The binder, a nanobody, covers a patch of the target where helix ends, strands and loops meet, a surface that mixes several acidic side chains with aromatic and small nonpolar ones. The target is a polyketide cyclase / dehydrase and lipid transport protein from Propionibacteriaceae, and the sequence shown may be one domain of it.

Target sequence: MYRLSVDVWSPASPEQIWDVLLDWRGQHRWIPFTSVEVVEGTGYDVGDRVLAVSRPGPGRRQRGLVDRMRLTRVIPGHLLEVEHLGPQFRGRGEFKLVVAEGPSCTGTTIRCTEDVTGPLLVVRAAALAGPVVRPLLARSLRTLSEVALRSSTPGAAGRAS

Starting nanobody sequence: QVQLVESGGGLVQAGGSLRLSCAASGRTNGLGIMGWFRQAPGKEREIVGAIKGFAGITYYADSVRGRVTISRDYAQNTVYLQMNSLKPEDTAVYYCAALYYRSGANFDDLSNANYWGQGTQVTVSS

Structure prediction before any mutation:
């Protein structure tokens, strides 16, 4: 098993981040080159399934990286846990949201943990990619924070309360 | 399946206040937008206001803005409509509505909501 864990602090509240995190079809706003679809259930309950396909790189010729996931824990505003069912990614993913003081205000620490399992060569390859993947994931989590802050602005057809 | 049950309606004098409650039961996880509509006799049903997301972003119709507040208690699966400075024209049947979250959904989508309550009568006397 190889574990990758990244923490990013956000001035957004856990609730603001949660709304963006569970907006599966909107995940492209903070994970580049990735589309996500809820393929079983609502995407909010344990046992529901989501499908992510990532196509990093130029053009549309590149085959996508497929990540099939099943929700295994859902604690609103605090914890999202998934099982990665393959074919390319097997293991466990977790987002944990913890209220935390930051430089300017009380905000949220966003912890993303990915456990990669499988054959030794796959685990070793994941470990070798870790130094490149970690800063990319940190950037994605910072973008998640930005999206969460923008999404707290009153909506399209409505007026601010 | 989700069931919505409104309560708190009744008769109140103009200038008074009233708090409506909408209790949701059943499969309530993922109810992303909830809100209130009203229908006066002989009129079309109109939105009063709504609340979206766990962060609680709100919308209010112009006819009630400044006089109402919507809040949501996720632990009790209940949405509240606090109405102040009530006017006779606020007399209507008030309906709770709820919509499961989906990407791109917003307050306009609530008029086609999946789930509706039976309604609670609010009567504002002169």
């Amino acid at each position: 098993m190889y574990r990758l864990s990244v923490d990013v602090w956000s001035p957004a509240s856990p609730e603001q981040i949660w709304d963006v995190l569970l907006d599966w079809r909107g995940q492209h706003r903070w994970i580049p080159f990735t589309s996500v679809e809820v393929v079983e259930g609502t995407g909010y309950d344990v046992g529901d399934r989501v499908l992510a396909v990532s196509r990093p790189g130029p053009g549309r010729r590149q085959r996508g990286l497929v990540d099939r996931m099943r929700l295994t824990r859902v604690i609103p505003g605090h914890l999202l846990e998934v099982e990665h069912l393959g074919p390319q990614f097997r293991g466990r993913g977790e987002f944990k949201l913890v209220v935390a003081e930051g430089p300017s205000c009380t905000g949220t620490t966003i912890r993303c943990t990915e456990d990669v399992t499988g054959p030794l060569l796959v685990v070793r390859a994941a470990a070798l990619a870790g130094p490149v993947v970690r800063p990319l994931l940190a950037r994605s989590l910072r973008t998640l924070s930005e999206v969460a802050l923008r999404s707290s602005t009153p909506g399209a057809a409505g007026r601010a309360s | 399946q989700v069931q919505l049950v409104e309560s708190g309606g009744g008769l109140v004098q103009a200038g008074g206040s009233l708090r409506l409650s909408c209790a949701a039961s059943g499969r309530t996880n993922g109810l992303g937008i909830m809100g209130w509509f009203r229908q006066a006799p002989g009129k079309e049903r109109e939105i009063v206001g709504a609340i979206k997301g766990f962060a609680g972003i709100t919308y209010y119709a112009d006819s009630v803005r400044g006089r109402v507040t919507i809040s949501r208690d996720y632990a009790q699966n209940t949405v509240y409509l606090q109405m102040n400075s009530l006017k006779p024209e606020d007399t209507a049947v008030y309906y709770c509505a709820a919509l499961y979250y989906r990407s791109g959904a917003n307050f306009d989508d609530l008029s086609n909501a999946n789930y509706w309550g039976q309604g609670t009568q609010v009567t504002v006397s002169s």

Residues are numbered sequentially along each chain as shown, not by an antibody scheme. On the target, the acids are E15, D19, D23, D45 and D48; W18, L22, Y44, P76 and A157 offer greasier ground, and R25 is a lone positive charge. Both the structures and the effects described here come from computational prediction at the binding interface, not from experiment. The starting nanobody is the first lead, but the model cannot place it on the target with confidence, so its contacts are unknown.

The first trial makes the mutation G53V in CDR2, the second binding loop. With no dependable placement, we cannot say what G53 touches. The variant comes out behind in the prediction, and the lead stays as it is. V53 has no dependable placement either, so the contacts leave the result unexplained.

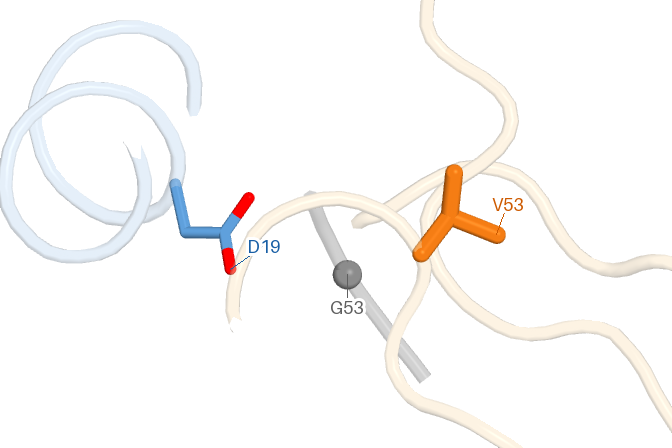
Close-up of G53V, with the old side chain in gray, the new one in orange and target residue D19 in blue. Only one of the repeated predictions is pictured each time, with dashes for its possible hydrogen bonds; only those that persist from model to model count as bonds in the text.

The next trial turns to CDR1 with G30D, again starting from a residue whose contacts are not known. It swaps a residue without a side chain for a negatively charged one. The calculation disfavors it, and the current lead is kept. The pose remains uncertain, but a negative charge facing a patch this acidic is a plausible cost.

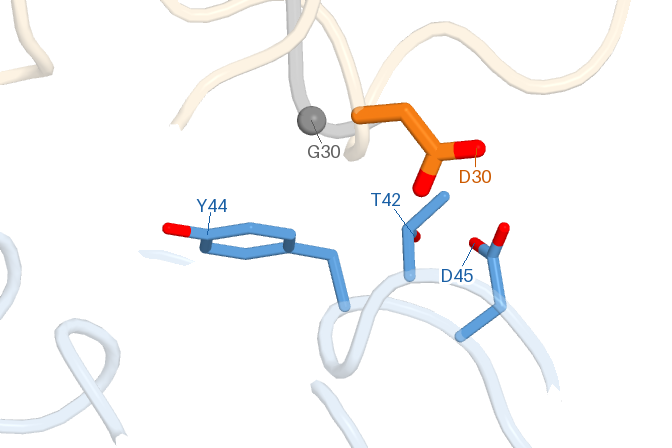
Close-up of G30D, with target residues T42, Y44 and D45.

Two mutations then go in together: Y59D in CDR2 and Y101D in CDR3. Both replace a large aromatic ring with a small acid, and neither tyrosine has a known contact at this stage. The pair is predicted to be deleterious, so the current lead stands. No reliable contacts appear. Losing two aromatic surfaces while adding two negative charges probably suits this target poorly, though the trial cannot say which change matters more.

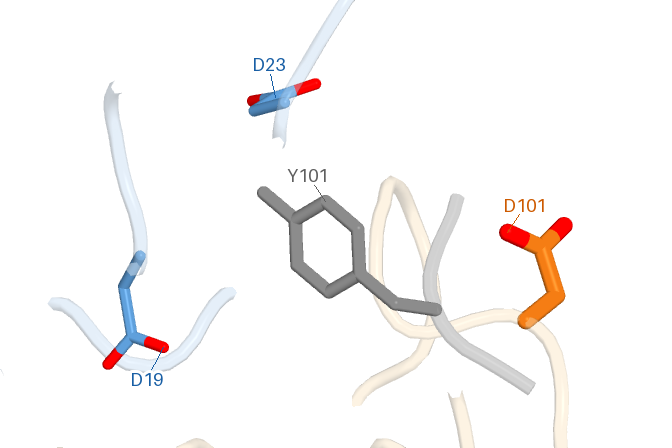
Close-up of Y101D, with target residues D19 and D23.

F54L, in CDR2, exchanges one hydrophobic side chain for a smaller one. What F54 touches is, once more, unknown. This mutation comes out far ahead in the prediction and becomes the current lead. The model now places the nanobody confidently: L54 nestles against the target's E15, W18 and P76, and its backbone hydrogen-bonds to D19. Leucine's smaller size probably lets it fit where phenylalanine is too bulky.

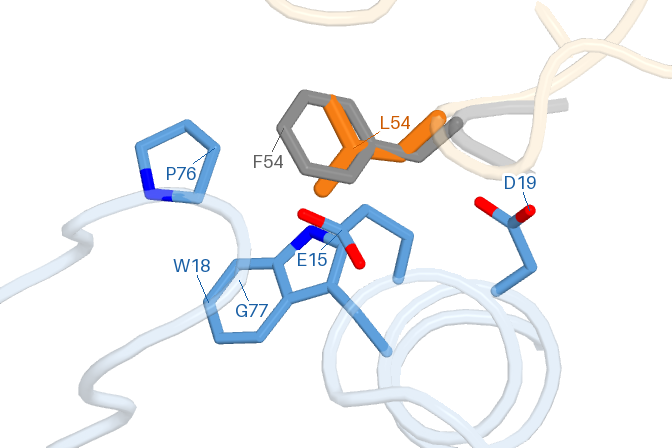
Close-up of F54L, with target residues E15, W18, D19, P76 and G77.

On that lead, the N29I trial changes a CDR1 asparagine that rests on the target's Y44 and hydrogen-bonds to D45. The variant underperforms in silico, and the current lead is retained. I29 holds no lasting contact with the target, the pose moves, and the binder's Y101 no longer packs against D23. Isoleucine's side chain cannot form the hydrogen bond that asparagine gives to this polar spot, which likely accounts for some of the loss.

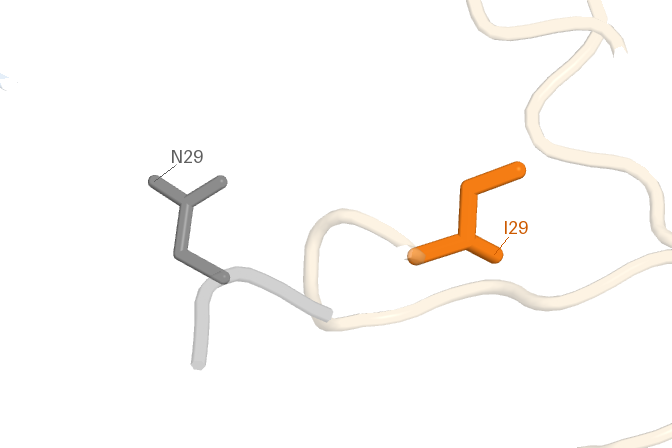
Close-up of N29I, with the old binder laid onto the new pose; no target residue is close enough to be drawn.

The following trial pairs I57A in CDR2 with F107Y in CDR3. I57 packs against the target's A157, and F107 only grazes that same alanine. Together they make a binder that is less likely to bind, by the model, and the current lead is unchanged. Neither A57 nor Y107 keeps a stable contact, and the salt bridge from the binder's R27 to D48 disappears as well. Alanine offers less nonpolar surface than isoleucine, a possible contributor, but the two mutations are not separated.

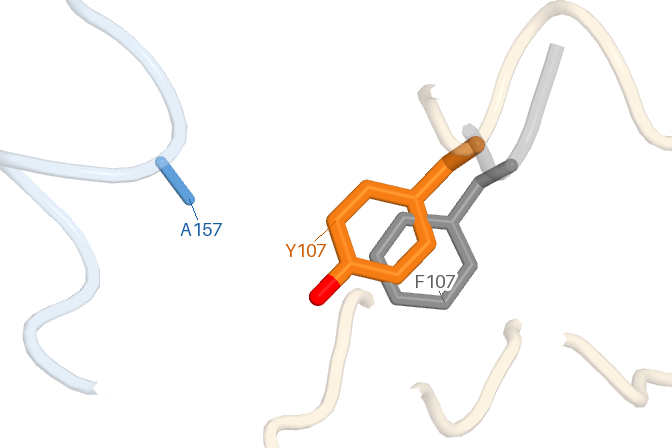
Close-up of F107Y, with target residue A157.

R102G sits in CDR3 and removes a long, positively charged side chain that has no stable contact with the target. It is predicted to be beneficial, by a plain margin, and is carried forward as the current lead. The backbone of G102 now hydrogen-bonds to the target's Y44, while Y101 next door shifts from D23 to D19, packing there and gaining a hydrogen bond. Without a side chain, glycine may simply let the loop come closer.

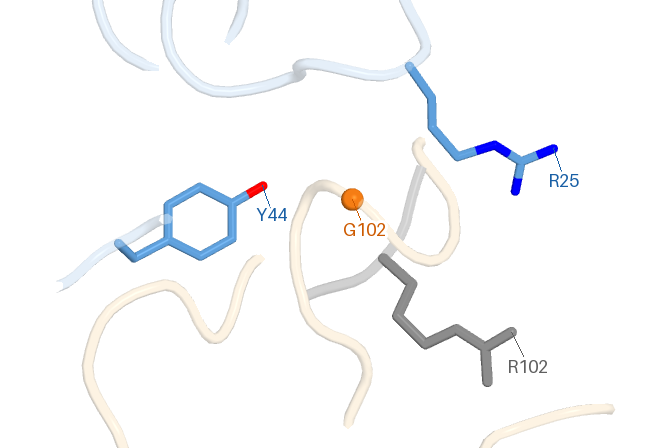
Close-up of R102G, with target residues R25 and Y44.

Another pair follows: G53K in CDR2 and N106G in CDR3. In the current lead, G53 lightly touches the target's D19, and N106 makes slight contact with A157, G158 and R159. The calculation strongly disfavors the combination, so the lead does not change. The confident placement is gone, leaving no contacts to interpret. A lysine near acidic D19 might look attractive on charge alone, yet that does not rescue the pair, and the blame cannot be divided.

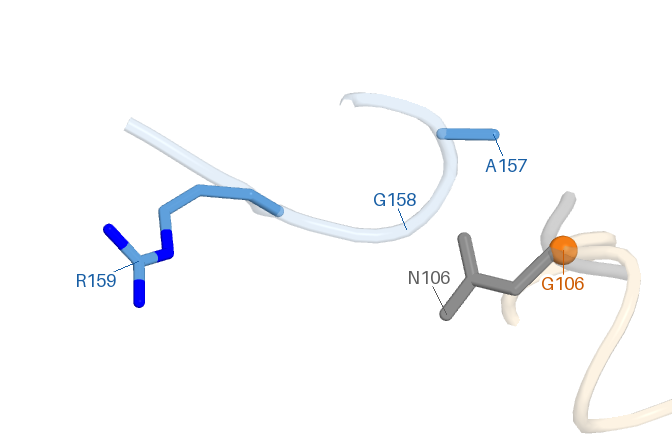
Close-up of N106G, with the variant laid onto the earlier design's pose and target residues A157, G158 and R159.

G30I returns to the CDR1 glycine, which lightly touches the target's Y44. Here the new side chain is bulky and uncharged. The variant falls far behind in the prediction, and the current lead stays. I30 finds no stable partner, the pose shifts, and two hydrogen bonds vanish: N29 to D45 and Y101 to D19. The likely problem is size, since isoleucine puts bulk where there was none.

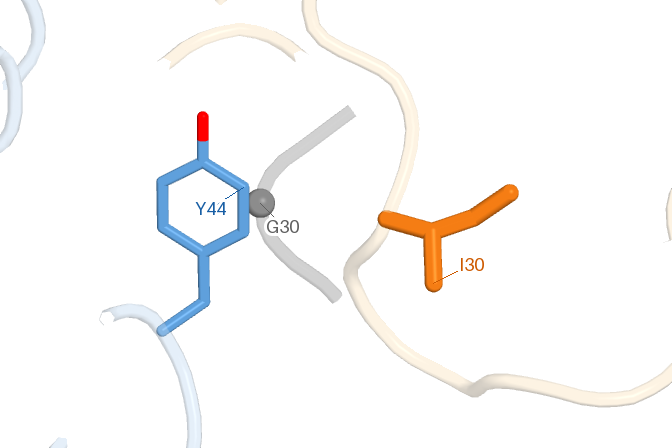
Close-up of G30I, with target residue Y44.

N29S asks what a shorter polar side chain does at the CDR1 position that hydrogen-bonds to the target's D45. The mutation is predicted to be neutral, and with no gain to carry forward, the current lead is kept. S29 still hydrogen-bonds to D45, although the backbone bond from G102 to Y44 is lost. Serine is smaller but also polar, which probably explains why it is tolerated here.

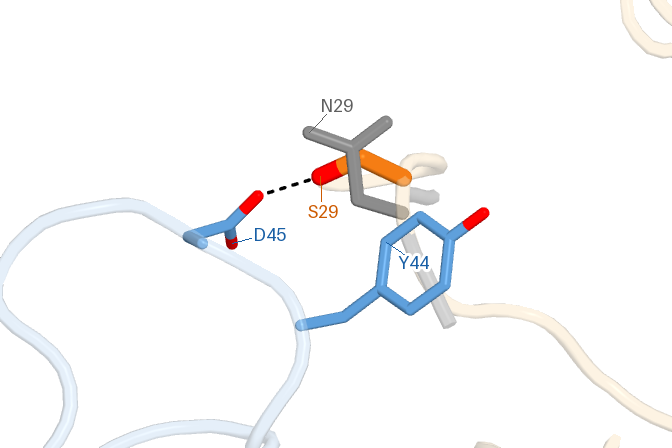
Close-up of N29S, with target residues Y44 and D45.

In R27F, a CDR1 arginine gives way to an uncharged aromatic. R27 packs against the target's T42 and forms salt bridges with D45 and D48. The replacement is much less likely to bind, by the model, and the current lead remains. F27 merely brushes D45 and the pose shifts. N29 picks up a hydrogen bond to the backbone of Y44, and Y101 packs on D23, but neither makes up the difference. Phenylalanine has no charge with which to answer two aspartates.

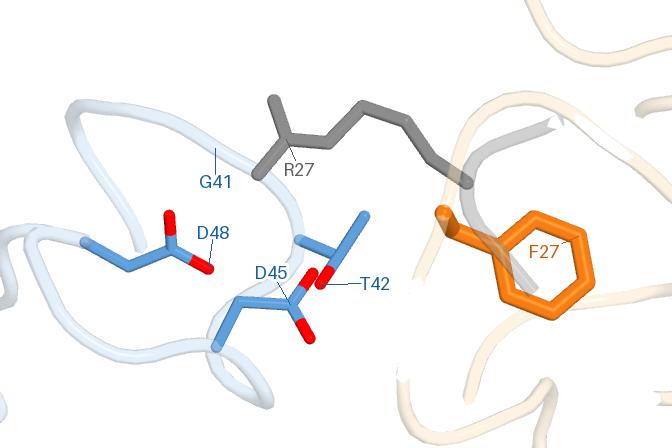
Close-up of R27F, with target residues G41, T42, D45 and D48.

L54F puts the original phenylalanine back in CDR2, now in the context of the current lead. L54 packs against the target's E15, W18 and P76, with its backbone hydrogen-bonded to D19. The reversal is predicted to be strongly deleterious, and L54 stays. The confident pose is lost along with those contacts. This agrees with the earlier F54L trial and again suggests that the larger ring fits this spot badly.

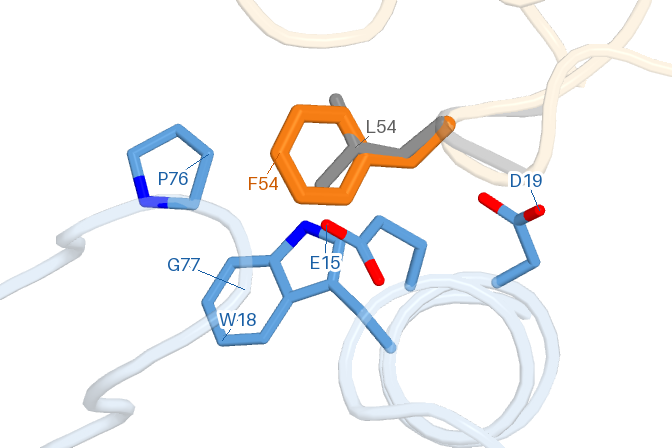
Close-up of L54F, with target residues E15, W18, D19, P76 and G77.

The next trial joins G30D in CDR1 to Y101L in CDR3. G30 lightly touches the target's Y44; Y101 packs on D19 and Y44 and hydrogen-bonds to D19. The double mutant greatly underperforms in silico, leaving the current lead in place. D30 does pack against T42 and Y44, but L101 only skims Y44, and Y100 loses its packing on T42. Leucine's side chain cannot replace tyrosine's hydrogen bond, a likely part of the cost, though the mutations' effects remain entangled.

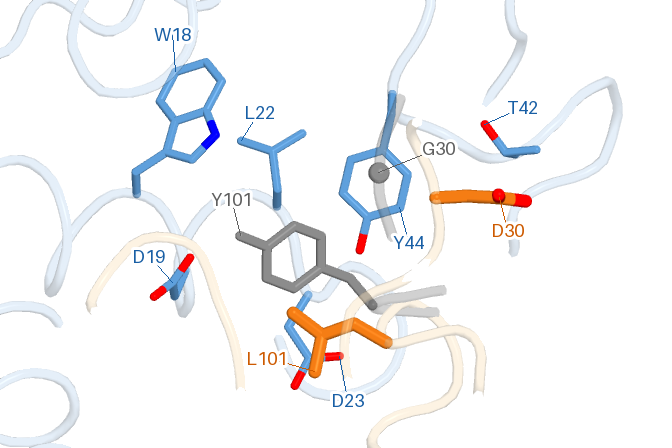
Close-up of Y101L and G30D, with target residues W18, D19, L22, D23, T42 and Y44.

A105F and N112D, both in CDR3, are made together. A105 has only a light touch on the target's D23, and N112 has no stable contact. The pair outperforms the current lead in silico by a large margin and replaces it. F105 packs on D19 and D23, whereas D112 still touches nothing lastingly. The pose shifts: G102 trades its bond to Y44 for a backbone-to-backbone one with T42, and Y101 no longer packs on D19. The larger aromatic surface of F105 may help, but nothing isolates it from N112D.

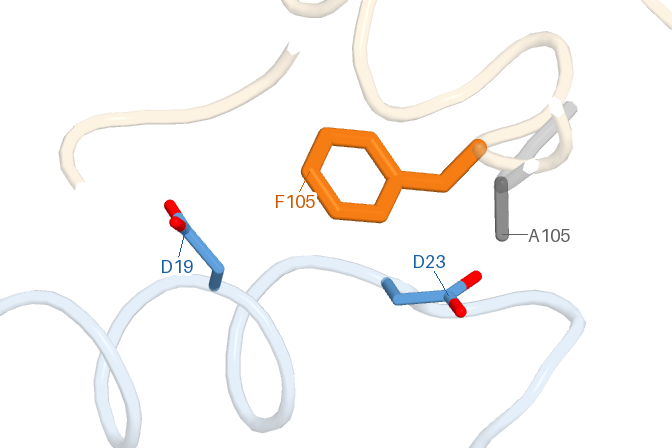
Close-up of A105F, with target residues D19 and D23.

Y101W then swaps one CDR3 aromatic for another. In the current lead, Y101 packs on the target's L22 and Y44 and hydrogen-bonds to D19. The calculation disfavors the change heavily, and the lead stands. W101 packs on D19, L22 and Y44, so the aromatic contact survives, but the hydrogen bond to D19 does not. That missing bond is the likeliest reason visible in the contacts.

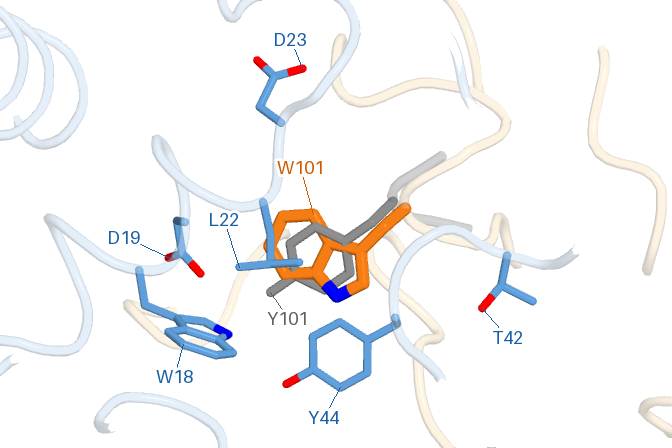
Close-up of Y101W, with target residues W18, D19, L22, D23, T42 and Y44.

The overall best design is therefore the starting nanobody with F54L, R102G, A105F and N112D, predicted to be far ahead of where it began.

Final nanobody sequence: QVQLVESGGGLVQAGGSLRLSCAASGRTNGLGIMGWFRQAPGKEREIVGAIKGLAGITYYADSVRGRVTISRDYAQNTVYLQMNSLKPEDTAVYYCAALYYGSGFNFDDLSDANYWGQGTQVTVSS

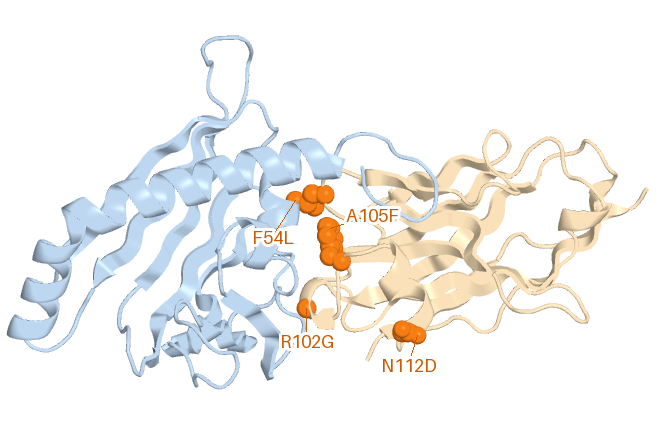
The whole final complex, with the target in pale blue, the binder in pale orange and the side chains that differ from the start shown as orange spheres.

What this target wants, as far as the predictions go, is a binder that answers its acids and fits closely around its nonpolar spots. In CDR1, they favor a positive charge at position 27, facing D45 and D48, and a small polar side chain at 29 to hydrogen-bond with D45. Position 30 is best left as glycine: isoleucine fares badly there, as does aspartate, alone or paired.

In CDR2, leucine at 54 is the clearest preference, supported in both directions, and phenylalanine is the thing to avoid. A55 adds packing on E15 and Q16 and a backbone hydrogen bond to D19. Nonpolar I57 packs on S152, while Y59 packs on A157 and G158 and bonds to the backbone of G158; the evidence for keeping these two comes only from paired mutations. Glycine at 53 also looks preferable to valine, and perhaps to lysine.

In CDR3, position 101 wants tyrosine, which combines an aromatic face with a hydrogen bond to D19; tryptophan keeps only the first. Glycine at 102 is favored over arginine, and a large aromatic at 105 looks promising beside D19 and D23, with its share of the credit unsettled. Extra negative charge near this acidic patch seems a poor bet. Whether any of these designs truly binds remains unknown.